# Fitting a minibinder to the active-site face of a thioredoxin

The surface covered by this binder is a cluster of loops and helix edges around the WCGPC active-site motif of a thioredoxin from Zetaproteobacteria. It offers a tryptophan, a proline, several exposed backbone groups and a few charged side chains. The binder is a helical miniprotein of 69 residues.

Target sequence: MSESPQVYPCLQCGVLNRIPAGVSMGSIRCGRCKKDVFPAHAVAITDANFTDRIMHSPLPVLVDFWAAWCGPCRMVAPVLEKLAQQFHGQLLVAKVDVDANPQLSSRFQIRSIPTMMFFRNGKTVDTMHGALPEAELRNYCLRMLQQS

Starting binder: MNPLLEEGRRIFREIFEIAVKRGDYALELLVQEAKAIFYDVLVEKYGVSEEEIEEEVRRDREFMRRVAQ

In silico complex, binder last:
């Protein structure tokens, strides 16, 4: 909370919003588009906006590196949507298409997909390869959210 | 190019094609994970550079995309 960025782009329309200290991230509405700044669904992240949206996120972030042709990636996608809804305001769920975003794929040396990375305070905290069943991925998120 | 990388490419591509043809997502994932470990071994022990692996990964994704479409 005390280390949250003062200004953050609405994850829905991109307009910068002031993030007040001490408020629930799930309650912040964009001044321009009137939607949640931190939505209850997974968000697409690109080479162009990764730093602003992930590295400067006031929430912990689970990033899924995926591609449309990848069978296991398609199996985990609906699970990620459920988790984004369940952890609304506590966790940001982001997705990076490695075919469309070669710079991020190279930067993080993504060699297999799906690969998930957990970020907190602009740092990679953990990397997980493969696709876990829903219950295991949920428990993973709970454990990572409980860490400092 | 390193001959171990070329041989591994051929073998992993054959297994990936089988996994896709069968609709076997567990095998598809296992092939990718084994290949990532193989790349680590090549870098650590067989003189393959990270840049060579980066290029191989890009090329291999084009292959996997084509097979899985």
């Amino acid at each position: 909370m005390s280390e949250s960025p003062q200004v953050y782009p609405c994850l829905q329309c991109g307009v910068l919003n002031r993030i007040p200290a001490g408020v629930s991230m799930g309650s912040i509405r964009c001044g321009r588009c009137k939607k949640d700044v931190f939505p209850a669904h997974a968000v697409a992240i690109t080479d162009a906006n990764f730093t602003d949206r992930i590295m400067h996120s006031p929430l912990p972030v689970l990033v899924d590196f995926w591609a449309a042709w990848c069978g296991p990636c398609r199996m985990v996608a609906p699970v990620l949507e459920k988790l984004a809804q369940q952890f609304h305001g506590q966790l940001l769920v982001a997705k990076v298409d490695v075919d469309a975003n070669p710079q991020l794929s190279s930067r993080f040396q993504i060699r297999s997909i799906p690969t998930m990375m957990f970020f907190r305070n602009g740092k990679t905290v953990d990397t997980m390869h493969g696709a876990l069943p829903e219950a295991e991925l949920r428990n993973y998120c709970l454990r990572m959210l409980q860490q400092s | 190019m390193n001959p171990l990388l070329e041989e591994g490419r051929r073998i992993f591509r054959e297994i990936f094609e089988i996994a896709v043809k069968r609709g076997d997502y567990a095998l598809e994932l296992l092939v990718q994970e084994a290949k990532a470990i193989f790349y680590d071994v090549l870098v650590e022990k067989y003189g393959v550079s990270e840049e060579e692996i980066e290029e191989e990964v890009r090329r291999d994704r084009e292959f996997m995309r084509r097979v899985a479409q």

Every structure and binding effect described here is a computer prediction, not a measurement.

At the start, the binder's second helix runs past target residues G71, P72, S112 and I113, while its third helix reaches from target R111 to W69. Each variant is made from, and compared with, the best design so far, called the template. Changes are always in the binder.

## The ends of the third helix and the neighboring loops

Problem: What does reversing a charge with R65→E do?

Solution: The change is predicted to be deleterious. Binder R65 lies against target W69 and forms a salt bridge with D99. Glutamate keeps the tryptophan contact but puts a negative charge near D99, so an attraction probably becomes a repulsion. The template keeps R65.

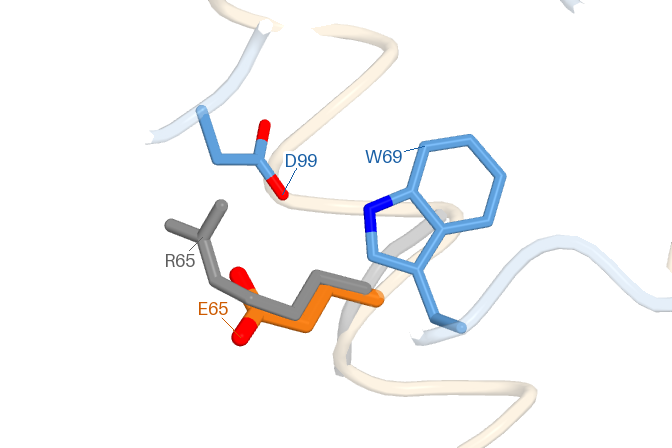
R65→E beside target W69 and D99, with the old side chain in gray, the new one in orange and target residues in blue. In every panel, a dashed line is a polar contact in that particular model; the text goes by what most predictions agree on, which may be fewer bonds.

Problem: How does E28→A/A36→E/M64→L fare?

Solution: This variant is predicted to bind much more weakly and is dropped. In the template, binder E28 hydrogen-bonds to the backbone of target G71 and touches P72, A36 grazes R111 and S112, and M64 rests on W69. The variant has no reliable modelled placement. Alanine cannot make E28's hydrogen bond, but any of the three changes could be responsible.

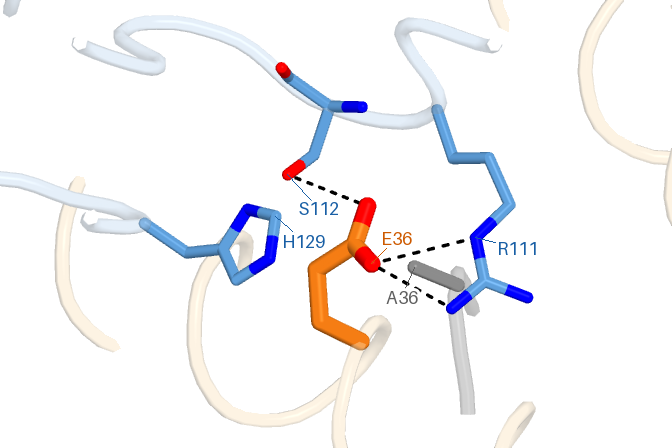
A36→E with target R111, S112 and H129.

## The rim around S106, Q109 and R111

Problem: What is the effect of E54→N?

Solution: It is predicted to be neutral, and the template stays. Binder E54 hydrogen-bonds to target S106, whereas the shorter, uncharged asparagine only brushes S106 and Q109. The bond seems to contribute little, as is common where water can take over as a partner.

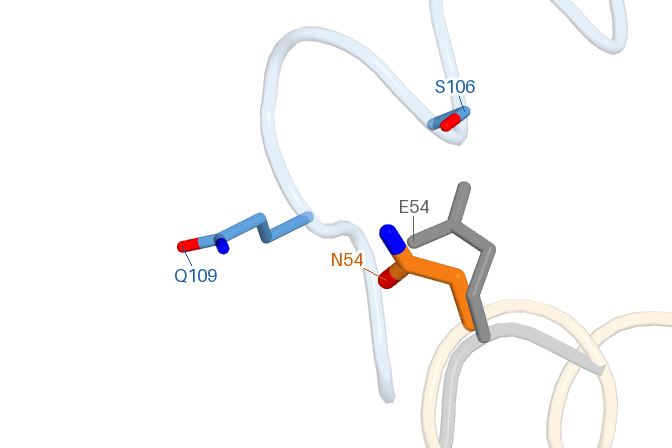
E54→N with target S106 and Q109.

Problem: What happens when E50→D shortens an acidic side chain?

Solution: Predicted binding is about the same, so E50 remains. This binder glutamate hydrogen-bonds to target Q109 and forms a salt bridge with R111. Aspartate loses the former and keeps the latter, suggesting that the Q109 bond is dispensable while the charge pair holds.

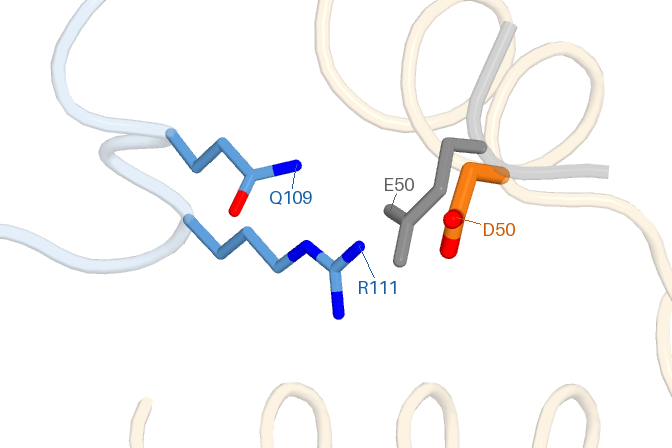
E50→D with target Q109 and R111.

Problem: What does I53→V do to the starting design?

Solution: The change is predicted to be neutral and is not adopted. Binder I53 leans against target R111, whose long side chain offers a nonpolar surface as well as a charge. Valine, one carbon smaller, makes the same contact.

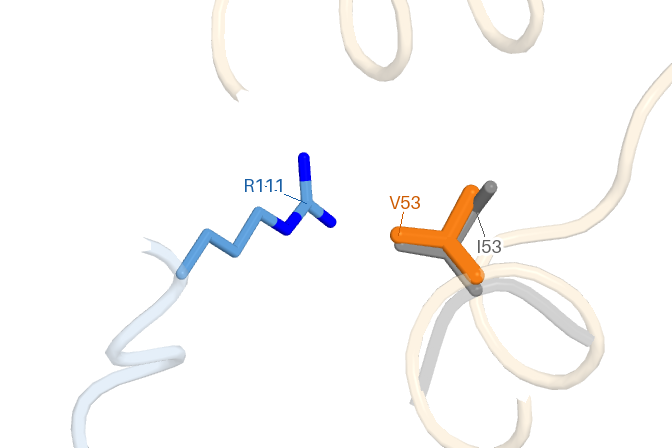
I53→V next to target R111.

## Between W69 and the R111–I113 loop

Problem: What comes of E33→N/A36→K/R61→F?

Solution: The combination is predicted to be beneficial and becomes the template. Binder E33 skims target S112, H129 and G130, and N33 skims only G130. A36 hardly reaches the target, while the longer K36 lies against H129. F61 keeps R61's contacts with target W69 and V98 but gives up its hydrogen bonds to S105 and the I110 backbone. An aromatic ring plausibly suits those nonpolar neighbors, although the credit cannot be divided among the three changes.

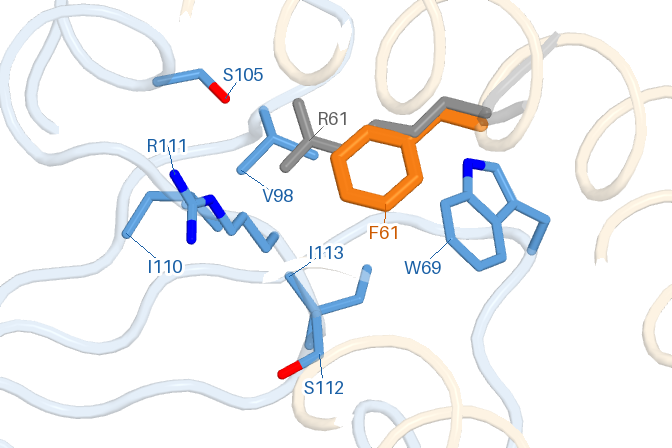
R61→F among target W69, V98, S105 and I110 through I113.

Problem: How does the new template respond to Q32→E?

Solution: The variant is predicted to bind far more weakly, with no dependable docked arrangement, and Q32 stays. This binder glutamine sits against target S112 and I113, and in the starting design it hydrogen-bonds to the I113 backbone. Glutamate has nearly the same shape, but it is charged and its side chain cannot donate a hydrogen bond. Enclosing that charge against the loop is probably costly.

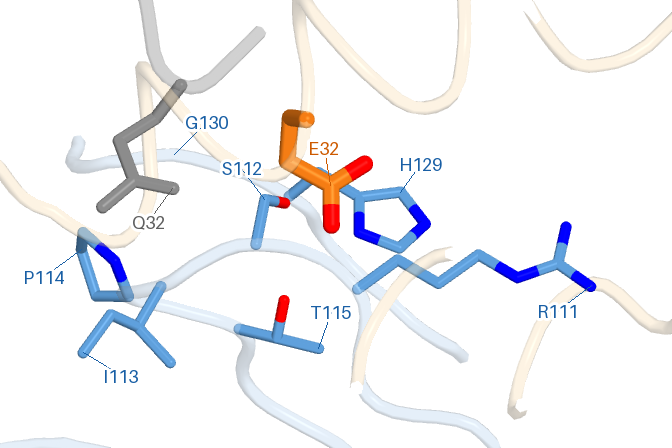
Q32→E laid onto the template's pose, near target R111 through T115, H129 and G130.

Problem: What does an extra carbon do in V57→L?

Solution: It is predicted to be deleterious, so V57 is kept. Both side chains touch target R111, but the surroundings shift. Binder E54 and F61 gain contacts with R111, and Y25 with P72. Meanwhile E28 loses its bond to the target G71 backbone, L29 leaves G130 and Y39 leaves R111. The larger residue may nudge the whole binder into a poorer fit.

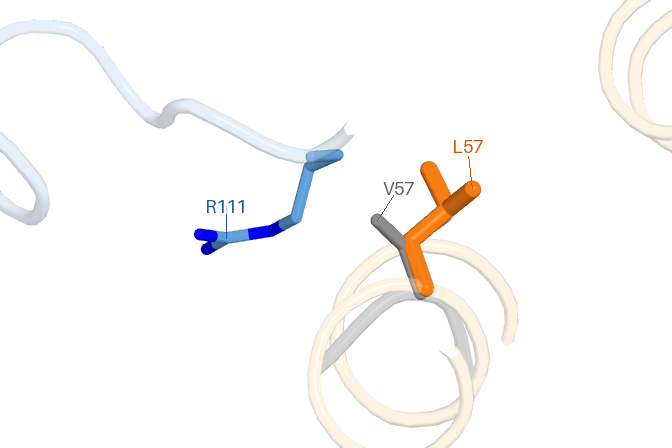
V57→L beside target R111, with the old binder laid onto the new pose.

Problem: What is the result of Q32→N/R65→A/A68→Y?

Solution: The set is predicted to be strongly deleterious and is discarded. It shortens binder Q32 at target S112 and I113, removes R65's ability to pair with D99, and replaces the small A68 with a ring beside W69. Each could plausibly hurt, and without a trustworthy model of the complex their effects cannot be separated.

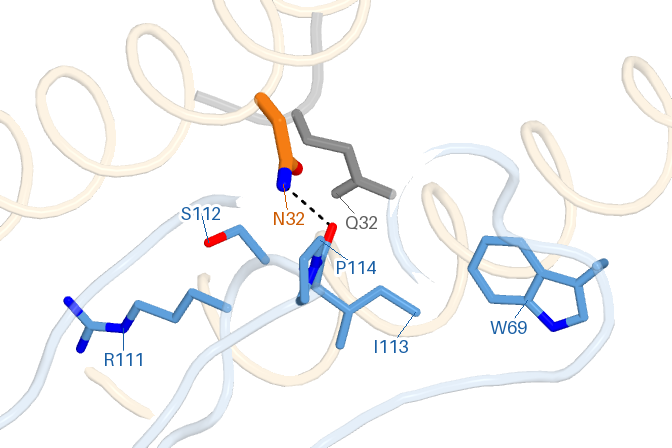
Q32→N with target W69 and R111 through P114.

Problem: How does M64→F play out against target W69?

Solution: This variant is predicted to bind more tightly and takes over as the template. Binder M64 and F64 both contact W69, but a rigid, flat ring may match the indole better than a flexible methionine does. Elsewhere, binder F16 now meets W69, Y25 touches P72 and K35 hydrogen-bonds to the R111 backbone, while Y39 loses touch with R111. Some of the benefit may come from these adjustments.

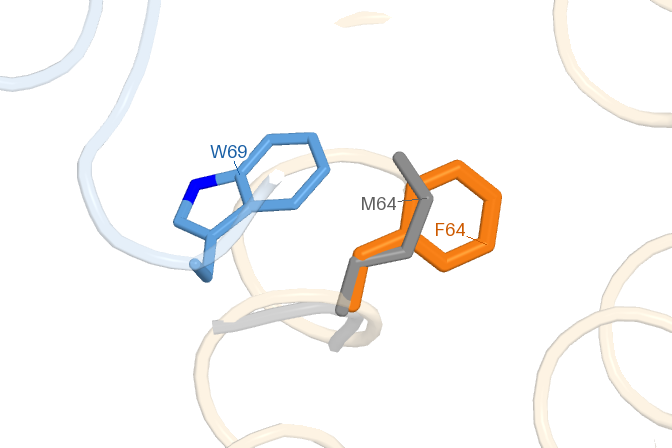
M64→F against target W69.

Problem: What follows from F16→L/E50→Q/I53→L?

Solution: Predicted binding is much weaker, and the template stands. Binder F16 contacts target W69, E50 engages Q109 and R111, and I53 rests on R111. The changes remove an aromatic ring, neutralize a salt-bridge partner and alter a side chain's branching. The variant cannot be placed with confidence, so no single cause can be identified.

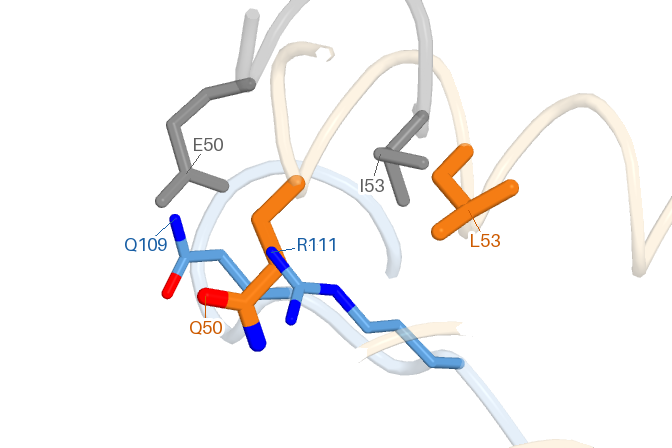
E50→Q and I53→L laid onto the template's pose, beside target Q109 and R111.

## The second helix, from P72 to R111

Problem: What does L29→D do between target P72 and G130?

Solution: It is predicted to be strongly deleterious and is not kept. Binder L29 lies against both residues, neither of which has a side chain able to balance a charge. Aspartate would remove nonpolar contact and bring a carboxylate into that space, which may explain why no convincing bound arrangement emerges.

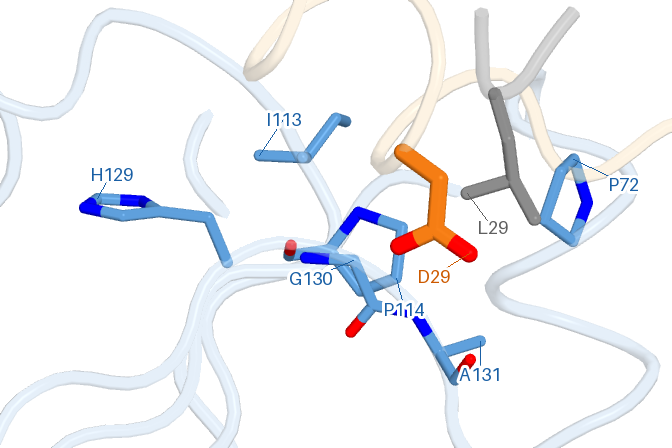
L29→D laid onto the template's pose, near target P72, I113, P114 and H129 through A131.

Problem: What happens when K35→R swaps one basic residue for another?

Solution: The swap is predicted to be beneficial, and R35 enters the template. Binder K35 and R35 both hydrogen-bond to the backbone of target R111, so the contacts alone do not explain the gain. Arginine's longer reach and broad guanidinium group may offer better geometry.

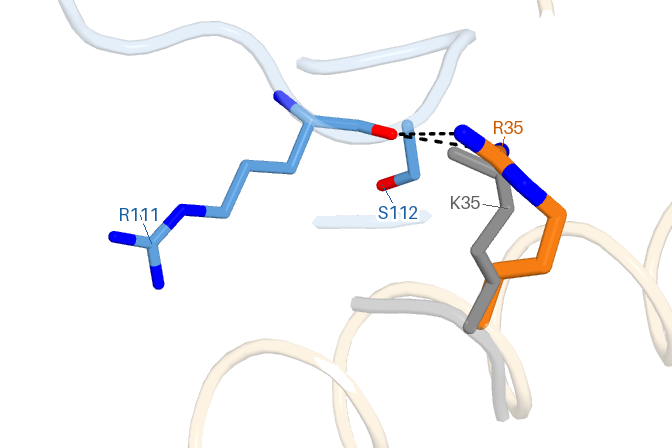
K35→R with target R111 and S112.

Problem: With R35 in place, how does L29→D behave?

Solution: Again the variant is predicted to bind far more weakly, and L29 stays. The binder leucine still spans target P72 and G130, and the aspartate version again lacks a credible placement. The repeat supports the idea that this spot is unsuited to a short, charged side chain.

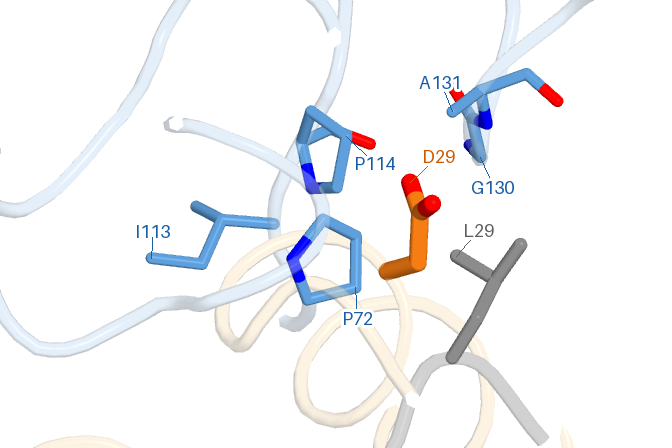
L29→D laid onto the pose of the R35 template, near target P72, I113, P114, G130 and A131.

Problem: What does L29→V/K36→N/F61→V do?

Solution: Together the changes are predicted to be highly deleterious, and none is carried forward. All three shorten binder side chains that touch the target: L29 at P72 and G130, K36 at H129, and F61 at W69, V98, S112 and I113. Lost packing is a reasonable guess, but the variant's position is too uncertain to show which loss matters.

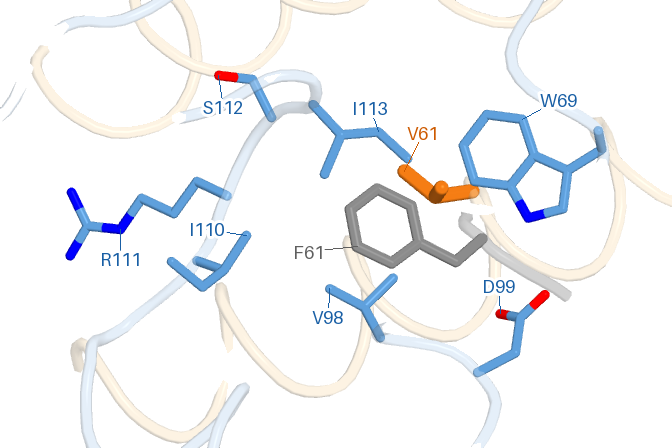
F61→V laid onto the template's pose, among target W69, V98, D99 and I110 through I113.

## The flanks of R111 and W69

Problem: What does I53→V do in the current template?

Solution: This time it is predicted to be deleterious, so I53 is retained. Binder residue 53 touches target R111 either way, and the contacts do not reveal why a formerly neutral change now costs something. Its effect may depend on the changes adopted in between.

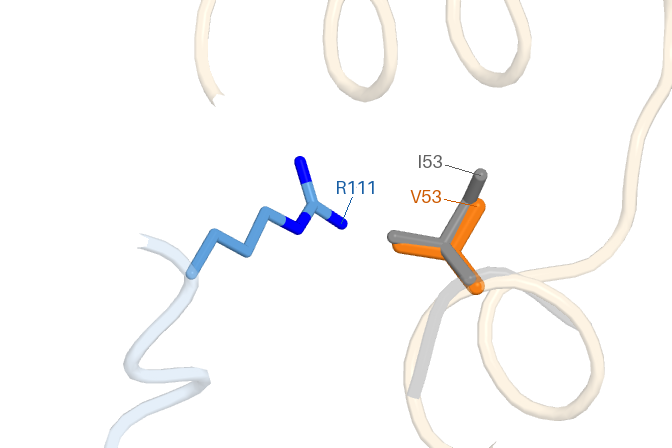
I53→V in the later template, beside target R111.

Problem: How does R35→N fare?

Solution: The variant is predicted to bind more weakly and is set aside. Binder R35 hydrogen-bonds to the target R111 backbone, but N35 makes no lasting contact with the target. New contacts from binder Q32 to W69 and from K36 to R111 apparently do not compensate. Since lysine and arginine both make the bond, asparagine is probably too short.

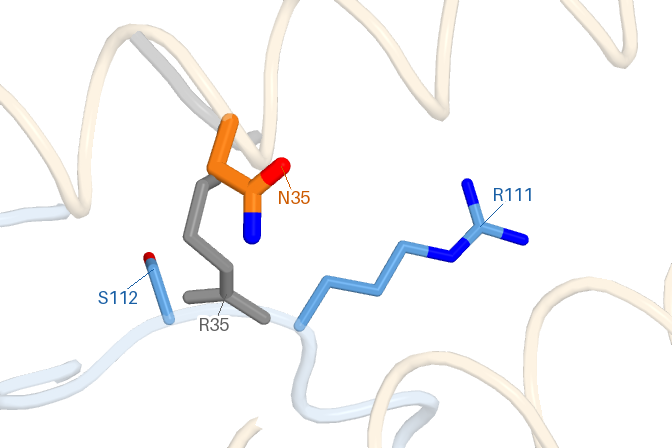
R35→N with target R111 and S112.

Problem: What is the effect of A68→W near the binder's C-terminus?

Solution: The predicted effect is strongly deleterious, and A68 remains. The alanine touches only target W69, while tryptophan also reaches C70, P72 and I113. Binder K36 and F61 gain contacts with R111, and K36 bonds to S112. However, binder F16 loses W69, and E28 loses both P72 and its bond to the G71 backbone. The large ring seems to gain its contacts by displacing more useful ones.

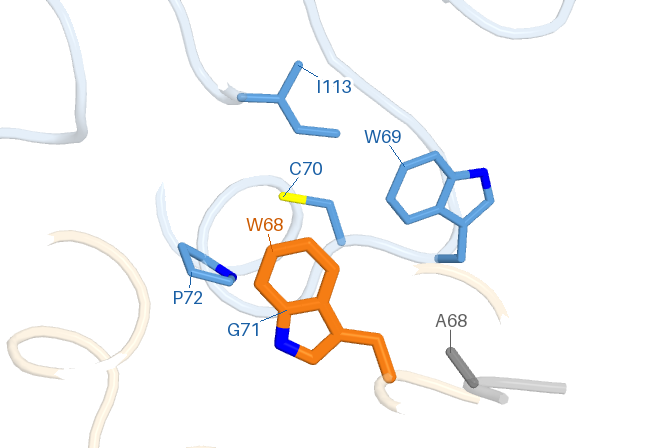
A68→W with target W69, C70, G71, P72 and I113.

Problem: What does I53→Y do beside target R111?

Solution: Binding is predicted to be much weaker, and the template is unchanged. The tyrosine still contacts R111, and binder F61 now does too. But binder D40 loses its salt bridge with R111, E50 its bond to Q109, and Q32 its contact with I113. The ring may crowd the arginine's other partners, in a space that appears to fit isoleucine well.

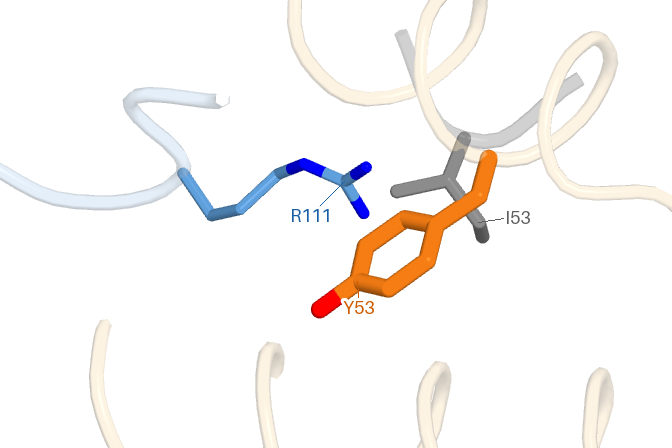
I53→Y beside target R111.

## What this surface asks of a binder

The best design carries E33→N/K35→R/A36→K/R61→F/M64→F. It is predicted to bind far more tightly than the starting design, with a confidently modelled interface.

Final binder: MNPLLEEGRRIFREIFEIAVKRGDYALELLVQNARKIFYDVLVEKYGVSEEEIEEEVRRDFEFFRRVAQ

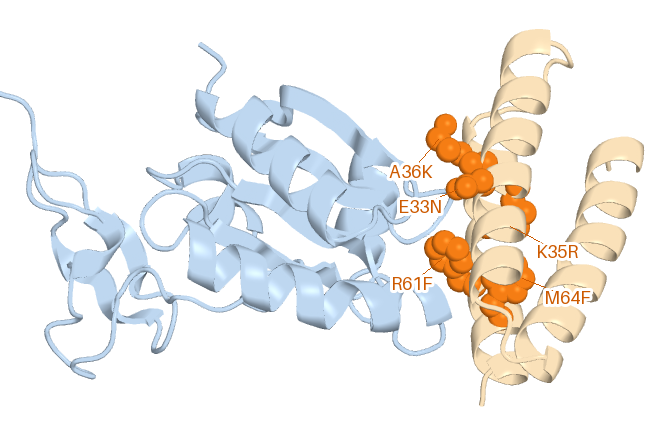
The final complex, with the target in pale blue, the binder in pale orange and the side chains that differ from the start as orange spheres.

Around target W69, the predictions favor a nonpolar, largely aromatic cluster of binder F16, F61 and F64. Of these, only F64 has the support of a single change. Nearby, they favor a small alanine over tryptophan at binder position 68, and arginine over glutamate at 65, close to target D99.

Along the second helix, binder Y25 covers target G71, P72 and M75 and bonds to R74, while E28 bonds to the G71 backbone and K36 rests on H129. The predictions favor nonpolar leucine at binder position 29, neutral glutamine at 32 for the I113 backbone, and a long hydrogen-bond donor at 35, preferably arginine, for the R111 backbone.

The side chain of target R111 is held by the binder acids D40 and E50 and by the compact, branched I53 and V57. The adjacent hydrogen bonds to target S106 and Q109 appear more forgiving, at least in the starting design.

The main things the predictions disfavor are negative charge at binder positions 29, 32 and 65, a short side chain at 35, and extra bulk at 53, 57 and 68, where enlargement comes with lost contacts elsewhere in the interface.